# Designing a nanobody against a Cas system-associated protein

This site poses a problem of mixed chemistry. A helix runs into a short loop and a strand, offering backbone groups that need well-aimed hydrogen-bond partners. Beside them lie proline and aromatic rings, which suit nonpolar contact, and acidic side chains, which are costly to bury. A binder has to accommodate all of these at once.

The target is a Cas system-associated protein, or possibly one domain of it: MESFLISFHLNNQEDYAKVSEQIRSYPKWARIVDNVWIVLSDNKLTEIRESISSLIDSNGGSVLVVKVTHAAWATYAVEKEVTDWMKENI

The starting binder is a nanobody (VHH): QVQLQESGGGLVQAGGSLRLSCAASGTDFSLQNMGWYRQAPGKEREFVATISSGGITNYADSVKGRFTISRDNAKNTVYLQMNSLKPEDTAVYYCAVVLGGPGKDDYWGQGTQVTVSS

Co-folded model of the target and the binder:
Amino acid sequence: MESFLISFHLNNQEDYAKVSEQIRSYPKWARIVDNVWIVLSDNKLTEIRESISSLIDSNGGSVLVVKVTHAAWATYAVEKEVTDWMKENI
Amino acid sequence: QVQLQESGGGLVQAGGSLRLSCAASGTDFSLQNMGWYRQAPGKEREFVATISSGGITNYADSVKGRFTISRDNAKNTVYLQMNSLKPEDTAVYYCAVVLGGPGKDDYWGQGTQVTVSS
């Protein structure tokens, strides 16, 4: 599996429940900061993007998906259990 | 305390089919994400499929189009329909409650053996 960063903006905050449910359906996931998540998946990058964009596009939100497998990263004030997860899974 | 019981494993010819079942107890099944993993001799345990509480499915590339995960919340049971089986599908198959998030460990069943002969 590869690691993918998902970042989104919602024009309608009611969409957050659907988006977070979709993201938590992946075998491994973490919320890093509010609208930035990382998932592990065998899906293609465009399939991951479509799974989110299909939930929000009627309201004019936006989505970025980036493959981050083995990427370098740095955080400030992110919980230790989240950064430990990032060490194991990125 | 979560308990998972797999069944339906066995010996099958290549190209054949099997259906695995996993009965869950000790949790509110309708709220859980469920999954199947497998481990072949001498290999790491690998992801096969997940199904969320809302019915969202994910599959490993190696099984897409051949395997189907499903659930029956009335029976607290998750299923794996395995079609077009290949010798490389030979493994112990584990049912899991997939928590997935930081600081959380999945719960595992005891496993059921699937052997595919050529």
């Amino acid at each position: 599996m590869e690691s993918f960063l998902i970042s989104f903006h919602l024009n309608n905050q009611e969409d957050y429940a659907k988006v977070s449910e979709q993201i938590r359906s992946y075998p491994k996931w973490a919320r890093i900061v509010d609208n930035v998540w990382i998932v592990l998946s065998d899906n293609k990058l465009t399939e991951i993007r479509e799974s989110i964009s299909s939930l929000i596009d009627s309201n004019g939100g936006s989505v970025l998906v980036v493959k981050v497998t083995h990427a370098a990263w740095a955080t400030y004030a992110v919980e230790k259990e989240v950064t430990d997860w990032m060490k194991e899974n990125i | 305390q979560v308990q998972l019981q797999e069944s339906g494993g066995g010996l099958v010819q290549a190209g054949g089919s099997l259906r695995l079942s996993c009965a869950a107890s000790g949790t509110d099944f309708s709220l859980q994400n469920m999954g199947w993993y497998r481990q072949a001799p001498g290999k790491e345990r690998e992801f096969v499929a997940t199904i969320s509480s809302g019915g969202i499915t994910n599959y490993a590339d190696s099984v897409k189009g051949r395997f189907t995960i499903s659930r029956d919340n009335a029976k607290n049971t998750v299923y794996l329909q395995m079609n077009s089986l290949k010798p490389e599908d030979t493994a112990v198959y584990y049912c899991a409650v997939v928590l997935g998030g930081p600081g959380k460990d999945d719960y595992w069943g005891q496993g059921t053996q699937v052997t595919v002969s050529s």

Every structure and binding outcome here is a prediction, with no measured affinity behind it. Numbering is sequential along each chain and follows no antibody scheme. Each round edits the current lead and is compared with it.

At the outset, the binder's CDR1 and CDR2 loops meet the target around Arg24 to Pro27. CDR3 lies along the target's Trp29 and reaches the helix carrying Trp85.

## The binder's loops around target residues Glu21 to Trp29

In round 1, the binder's Asn33 hydrogen-bonds to the backbone of target Arg24, and Gly101 grazes target Trp29 and Trp85. With threonine in place of Asn33 and valine in place of Gly101, should we expect improvement?

No, expect a steep decline. No reliable complex is predicted. Threonine may be too short for the bond, or valine too bulky for the loop, but the effects cannot be separated.

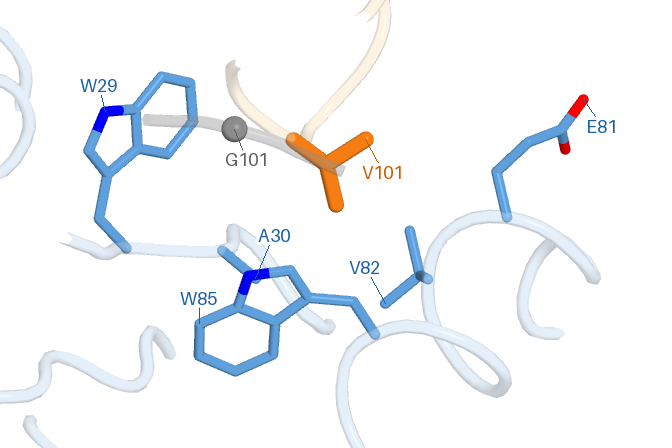
Valine in place of Gly101 near target Trp29, Val82 and Trp85, with the old side chain gray, the new one orange and target residues blue. Dashes in these pictures mark polar contacts in a single prediction; the text follows the consensus of the predictions, so the two can differ.

Round 2 involves the binder's Gly54, which brushes target Glu21, and Gly100, which shares a backbone-to-backbone hydrogen bond with target Trp29. Are serine in place of Gly54 and arginine in place of Gly100 bad news for predicted binding?

Yes, predicted binding suffers badly, and the binder's placement becomes uncertain. Backbone pairing brings chains close, so arginine may lack room, though serine could also contribute.

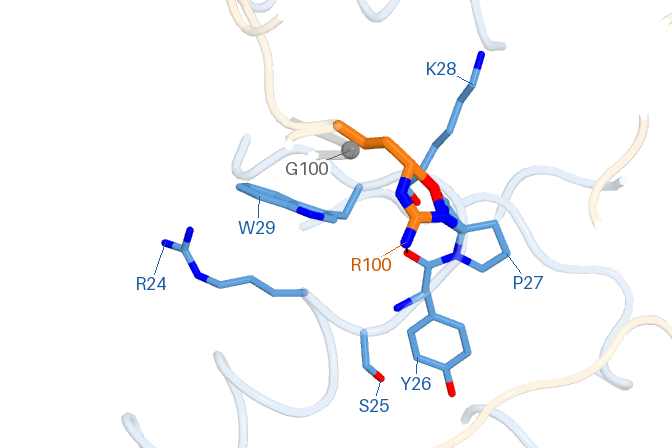
Arginine in place of Gly100, with target Arg24 through Trp29.

Round 3 puts only leucine in place of Gly100, the backbone partner of target Trp29. Would one anticipate predicted binding to be weaker than the current lead's?

Yes, much weaker binding is predicted, with no dependable pose. An uncharged replacement is enough to do this, which suggests a problem of space or backbone shape.

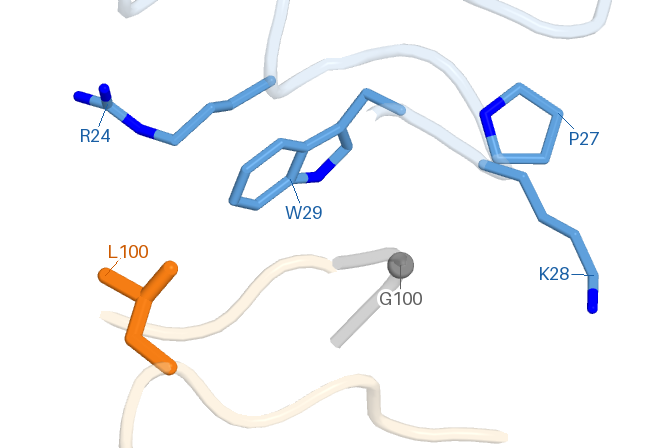
Leucine in place of Gly100, laid onto the current lead's pose beside target Pro27, Lys28 and Trp29.

Round 4 returns to the binder's bond with the backbone of target Arg24. If we introduce arginine in place of Asn33, should we expect the binder to improve?

No, expect a large drop. The model finds no convincing arrangement. Arginine can donate hydrogen bonds, but it is probably too long for a spot that a compact amide fits.

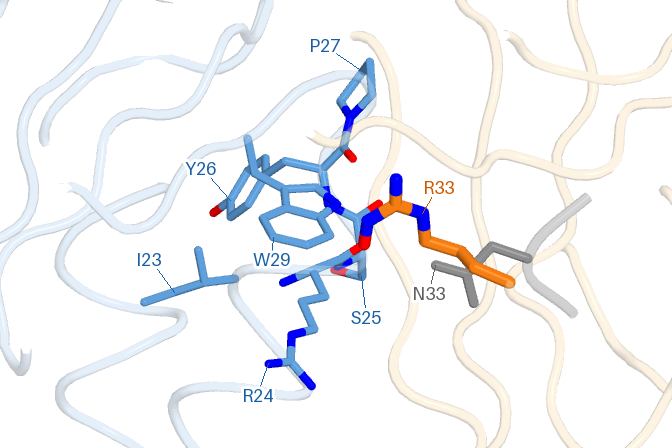
Arginine in place of Asn33, with target Ile23 through Pro27 and Trp29.

## CDR2 and the residues along CDR3

In round 5, neither Thr57 nor Lys104 of the binder has a steady contact with the target. Do isoleucine in place of Thr57 and leucine in place of Lys104 spell trouble?

No, good news: predicted binding rises, and both edits enter the current lead. Ile57 still makes no lasting contact, Leu104 lightly touches target Trp29, and the backbone of Gly100 gains a hydrogen bond to target Trp85. A nonpolar neighbor may help CDR3 settle against the tryptophans, but neither edit can be credited alone.

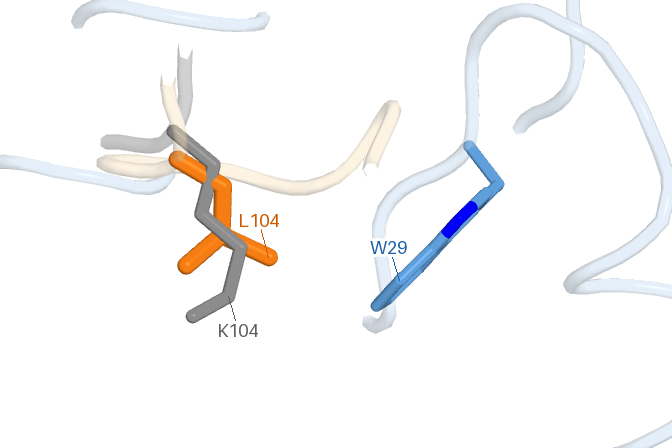
Leucine in place of Lys104, with target Trp29.

Round 6 concerns the binder's Tyr59, which skims target Asp42, and Gly100, now bonded to target Trp29 and Trp85. Would one anticipate poorer predicted binding with aspartate in place of Tyr59 and serine in place of Gly100?

Yes, far poorer binding is expected, and no trustworthy complex emerges. Aspartate could repel Asp42, while serine could disturb the backbone pairing. Either might be responsible.

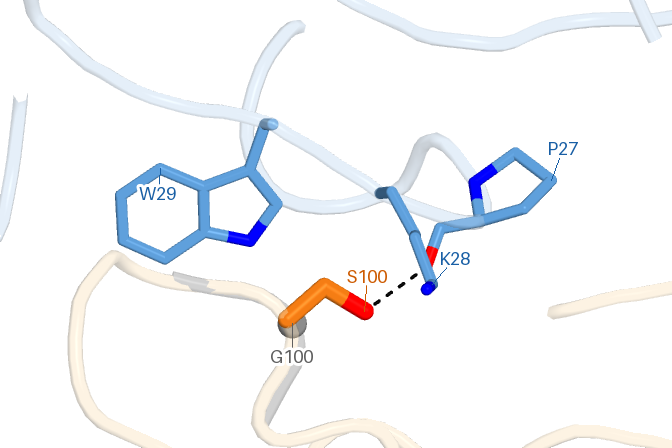
Serine in place of Gly100, with target Pro27, Lys28 and Trp29.

In round 7, the binder's Gly101 makes only glancing contact with target Trp29 and Trp85. Should we expect a gain from tyrosine in place of Gly101?

No, expect a severe decline, with the binding position unresolved. Aromatic rings can stack on tryptophan, but this turn probably needs glycine's small size or flexibility. That would also fit round 1.

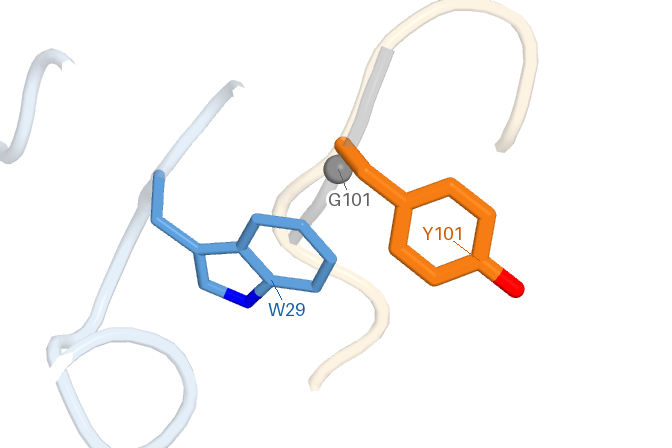
Tyrosine in place of Gly101, with target Trp29.

Round 8 takes up the binder's Leu99, whose backbone bonds to target Trp29, and Gly103, which just reaches target Glu81. Are arginine in place of Leu99 and aspartate in place of Gly103 bad for predicted binding?

Yes, predicted binding falls sharply, leaving no credible pose. Aspartate may repel Glu81, or either edit may reshape CDR3. The pair does not reveal which.

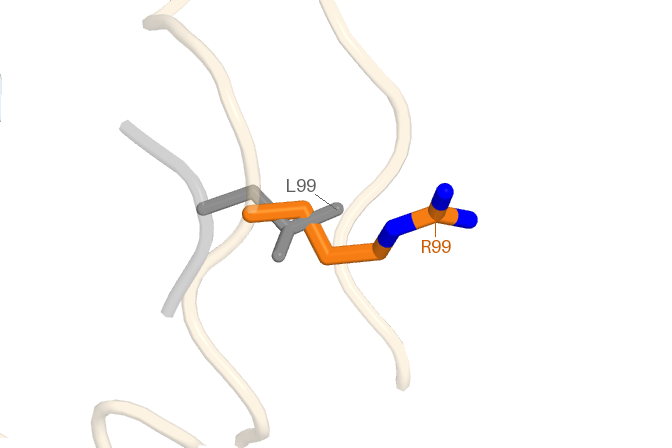
Arginine in place of Leu99, laid onto the current lead's pose, with no target residue close enough to be drawn.

Round 9 puts alanine in place of Gly100, adding just a methyl group where the binder's backbone bonds to target Trp29 and Trp85. Would one expect a weaker binder?

Yes, a much weaker one is predicted, and it cannot be placed reliably. Apparently there is no room even for a methyl, or the backbone needs angles that only glycine adopts easily.

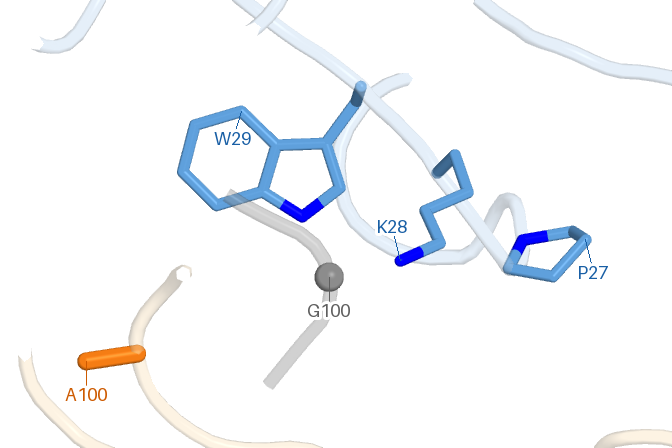
Alanine in place of Gly100, laid onto the current lead's pose beside target Pro27, Lys28 and Trp29.

## The target's helix end and neighboring strand

In round 10, the binder's Asn58 hydrogen-bonds to the backbone of target Ser25, while Gly101 brushes the two target tryptophans. If we introduce glycine in place of Asn58 and leucine in place of Gly101, should predicted binding improve?

No, expect a major loss, with no settled complex. Glycine cannot supply asparagine's side-chain bond, and leucine adds bulk where tyrosine was poorly tolerated. Both may matter.

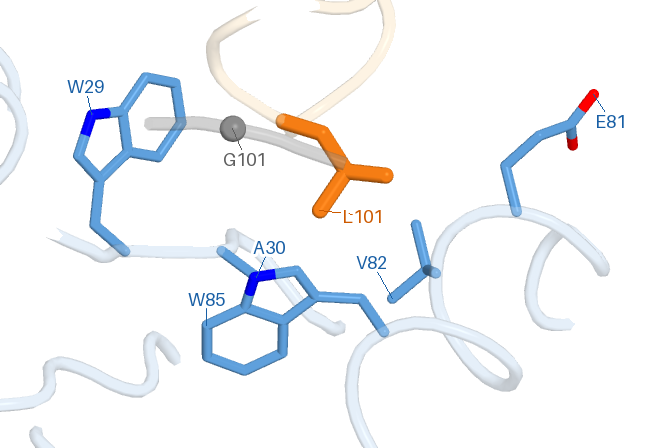
Leucine in place of Gly101, with target Trp29, Ala30, Glu81, Val82 and Trp85.

Round 11 involves the binder's Ile56, resting against target Gln22 and Ser25, and Gly100, bonded to target Trp29 and Trp85. Are asparagine in place of Ile56 and phenylalanine in place of Gly100 unwelcome?

Yes, predicted binding suffers heavily, and the pose is in doubt. Earlier results at position 100 make phenylalanine a likely cause, so this says little about asparagine.

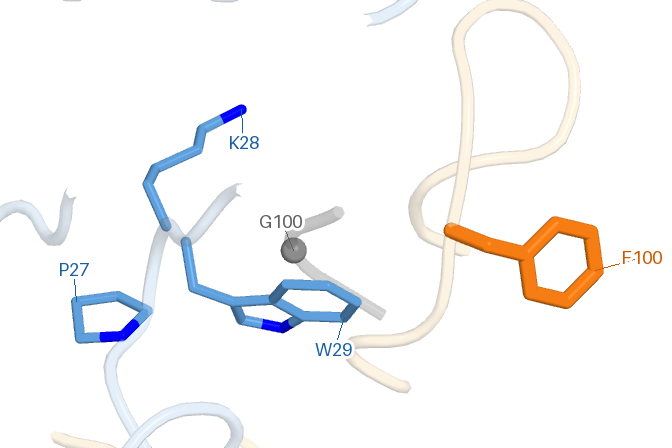
Phenylalanine in place of Gly100, laid onto the current lead's pose beside target Pro27, Lys28 and Trp29.

Round 12 puts glutamine in place of Asn33, lengthening the amide that bonds to the backbone of target Arg24. Would one anticipate poorer predicted binding than the current lead's?

Yes, far poorer binding is expected. Gln33 keeps that bond and packs against target Ser25, and the binder's Thr50 gains a bond to the Ser25 backbone. However, Gly100 loses its bond to target Trp85. The extra length may shift the binder, though these contacts do not explain so large a drop.

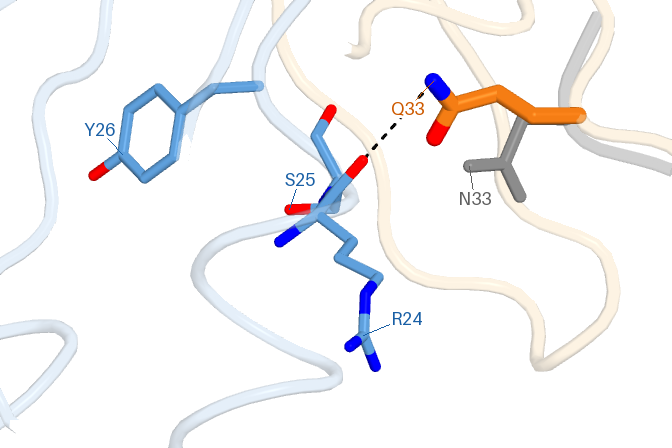
Glutamine in place of Asn33, with target Arg24, Ser25 and Tyr26.

Round 13 revisits the binder's backbone link to target Trp29 and Trp85. With threonine in place of Gly100, should we expect improvement?

No, expect a steep fall, again without a reliable pose. Small or large, polar or nonpolar, every replacement here accompanies the same result, suggesting that any side chain is too much.

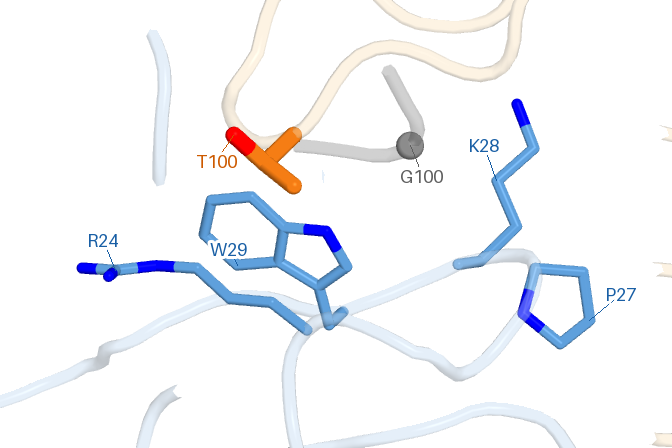
Threonine in place of Gly100, laid onto the current lead's pose beside target Arg24, Pro27, Lys28 and Trp29.

## CDR2 near target Ser25 and CDR3 near target Trp85

In round 14, the binder's Asn58 bonds to the backbone of target Ser25. Is histidine in place of Asn58 bad news?

No, predicted binding rises, and histidine joins the current lead. His58 hydrogen-bonds to Ser25, apparently through the serine side chain, and packs against target Ser25 and Tyr26. Its ring probably helps by combining a polar bond with a flat packing surface, neither of which glycine could offer.

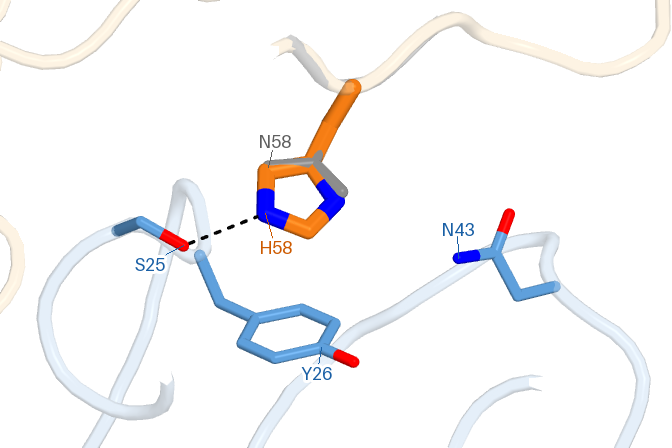
Histidine in place of Asn58, with target Ser25, Tyr26 and Asn43.

In round 15, the binder's Pro102 nestles among target Trp29, Ala30, Glu81, Val82 and Trp85. Would one anticipate predicted binding to be weaker with isoleucine in place of Pro102?

Yes, weaker binding is predicted. Ile102 retains the other packing partners but loses Trp29, and Gly100 loses its bond to Trp85. Both side chains are nonpolar, so proline's shape and its restraint on the loop are the likely advantages.

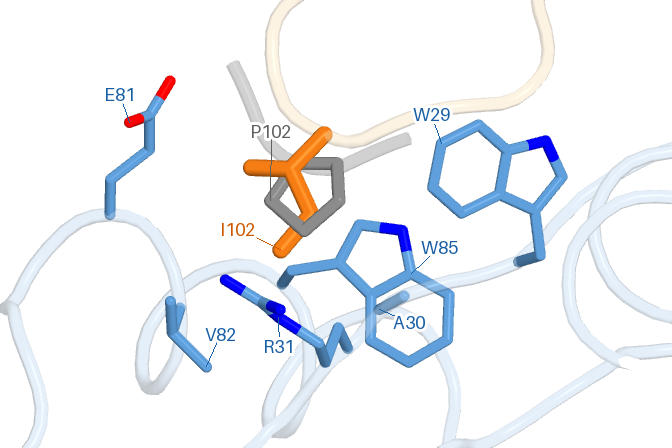
Isoleucine in place of Pro102, with target Trp29, Ala30, Glu81, Val82 and Trp85.

In round 16, the binder's Ile56 lies against Glu21, Gln22 and Ser25 of the target helix. If we introduce serine in place of Ile56, should we expect the binder to improve?

No, expect a large decline. Ser56 hydrogen-bonds to Gln22 but gives up the packing. The binder's His58 gains a bond to the Ser25 backbone and contact with target Pro27, while no longer packing against Ser25. An exposed hydrogen bond competes with water and probably cannot repay the lost nonpolar cover. Asparagine in round 11 may have shared that weakness.

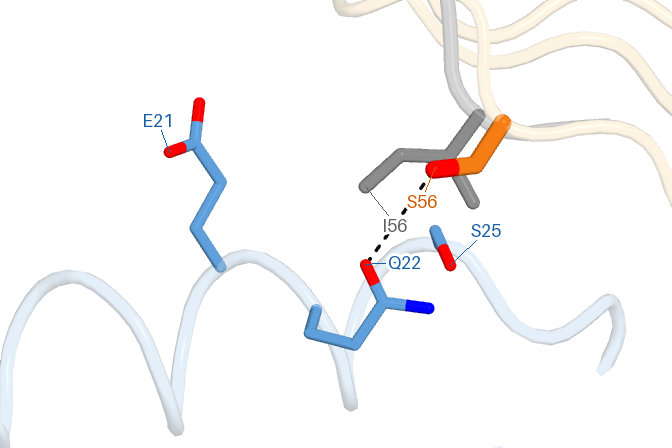
Serine in place of Ile56, with target Glu21, Gln22 and Ser25.

## What this target wants from a binder

The best design comes from round 14 and carries Ile57, His58 and Leu104. It is predicted to bind far better than the starting nanobody, with a confidently modelled interface.

Its sequence is: QVQLQESGGGLVQAGGSLRLSCAASGTDFSLQNMGWYRQAPGKEREFVATISSGGIIHYADSVKGRFTISRDNAKNTVYLQMNSLKPEDTAVYYCAVVLGGPGLDDYWGQGTQVTVSS

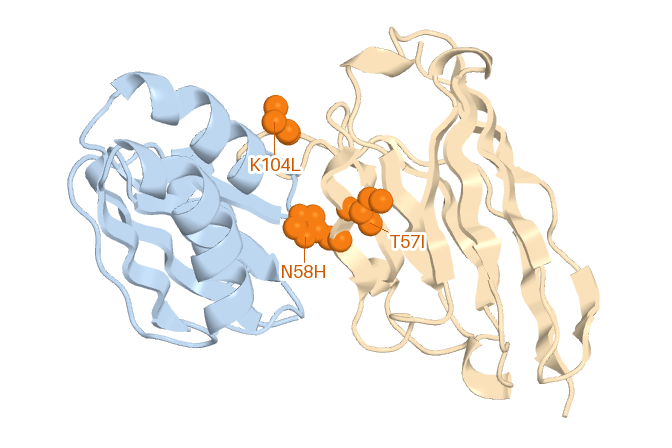
The final complex, with the target pale blue, the binder pale orange and side chains that differ from the start as orange spheres.

The predictions favor a CDR3 that presents its backbone to the target. The binder's Leu99 and Gly100 bond to target Trp29, and Gly100 also bonds to target Trp85. Glycine is preferred at 100 and 101, followed by proline at 102 to fit between the target's strand and helix. Leu104 and Ile57 are supported only as a pair.

Along the target's Glu21 to Tyr26, the predictions favor a short amide at binder position 33, nonpolar bulk at 56, and histidine at 58 for both bonding and packing. The binder's Phe47, Thr50 and Val98 cover target Pro27, although no round tests them.

The predictions argue against adding side chains at binder positions 100 and 101, lengthening Asn33, replacing Pro102 with a more flexible residue, or trading the packing of Ile56 for a small polar contact.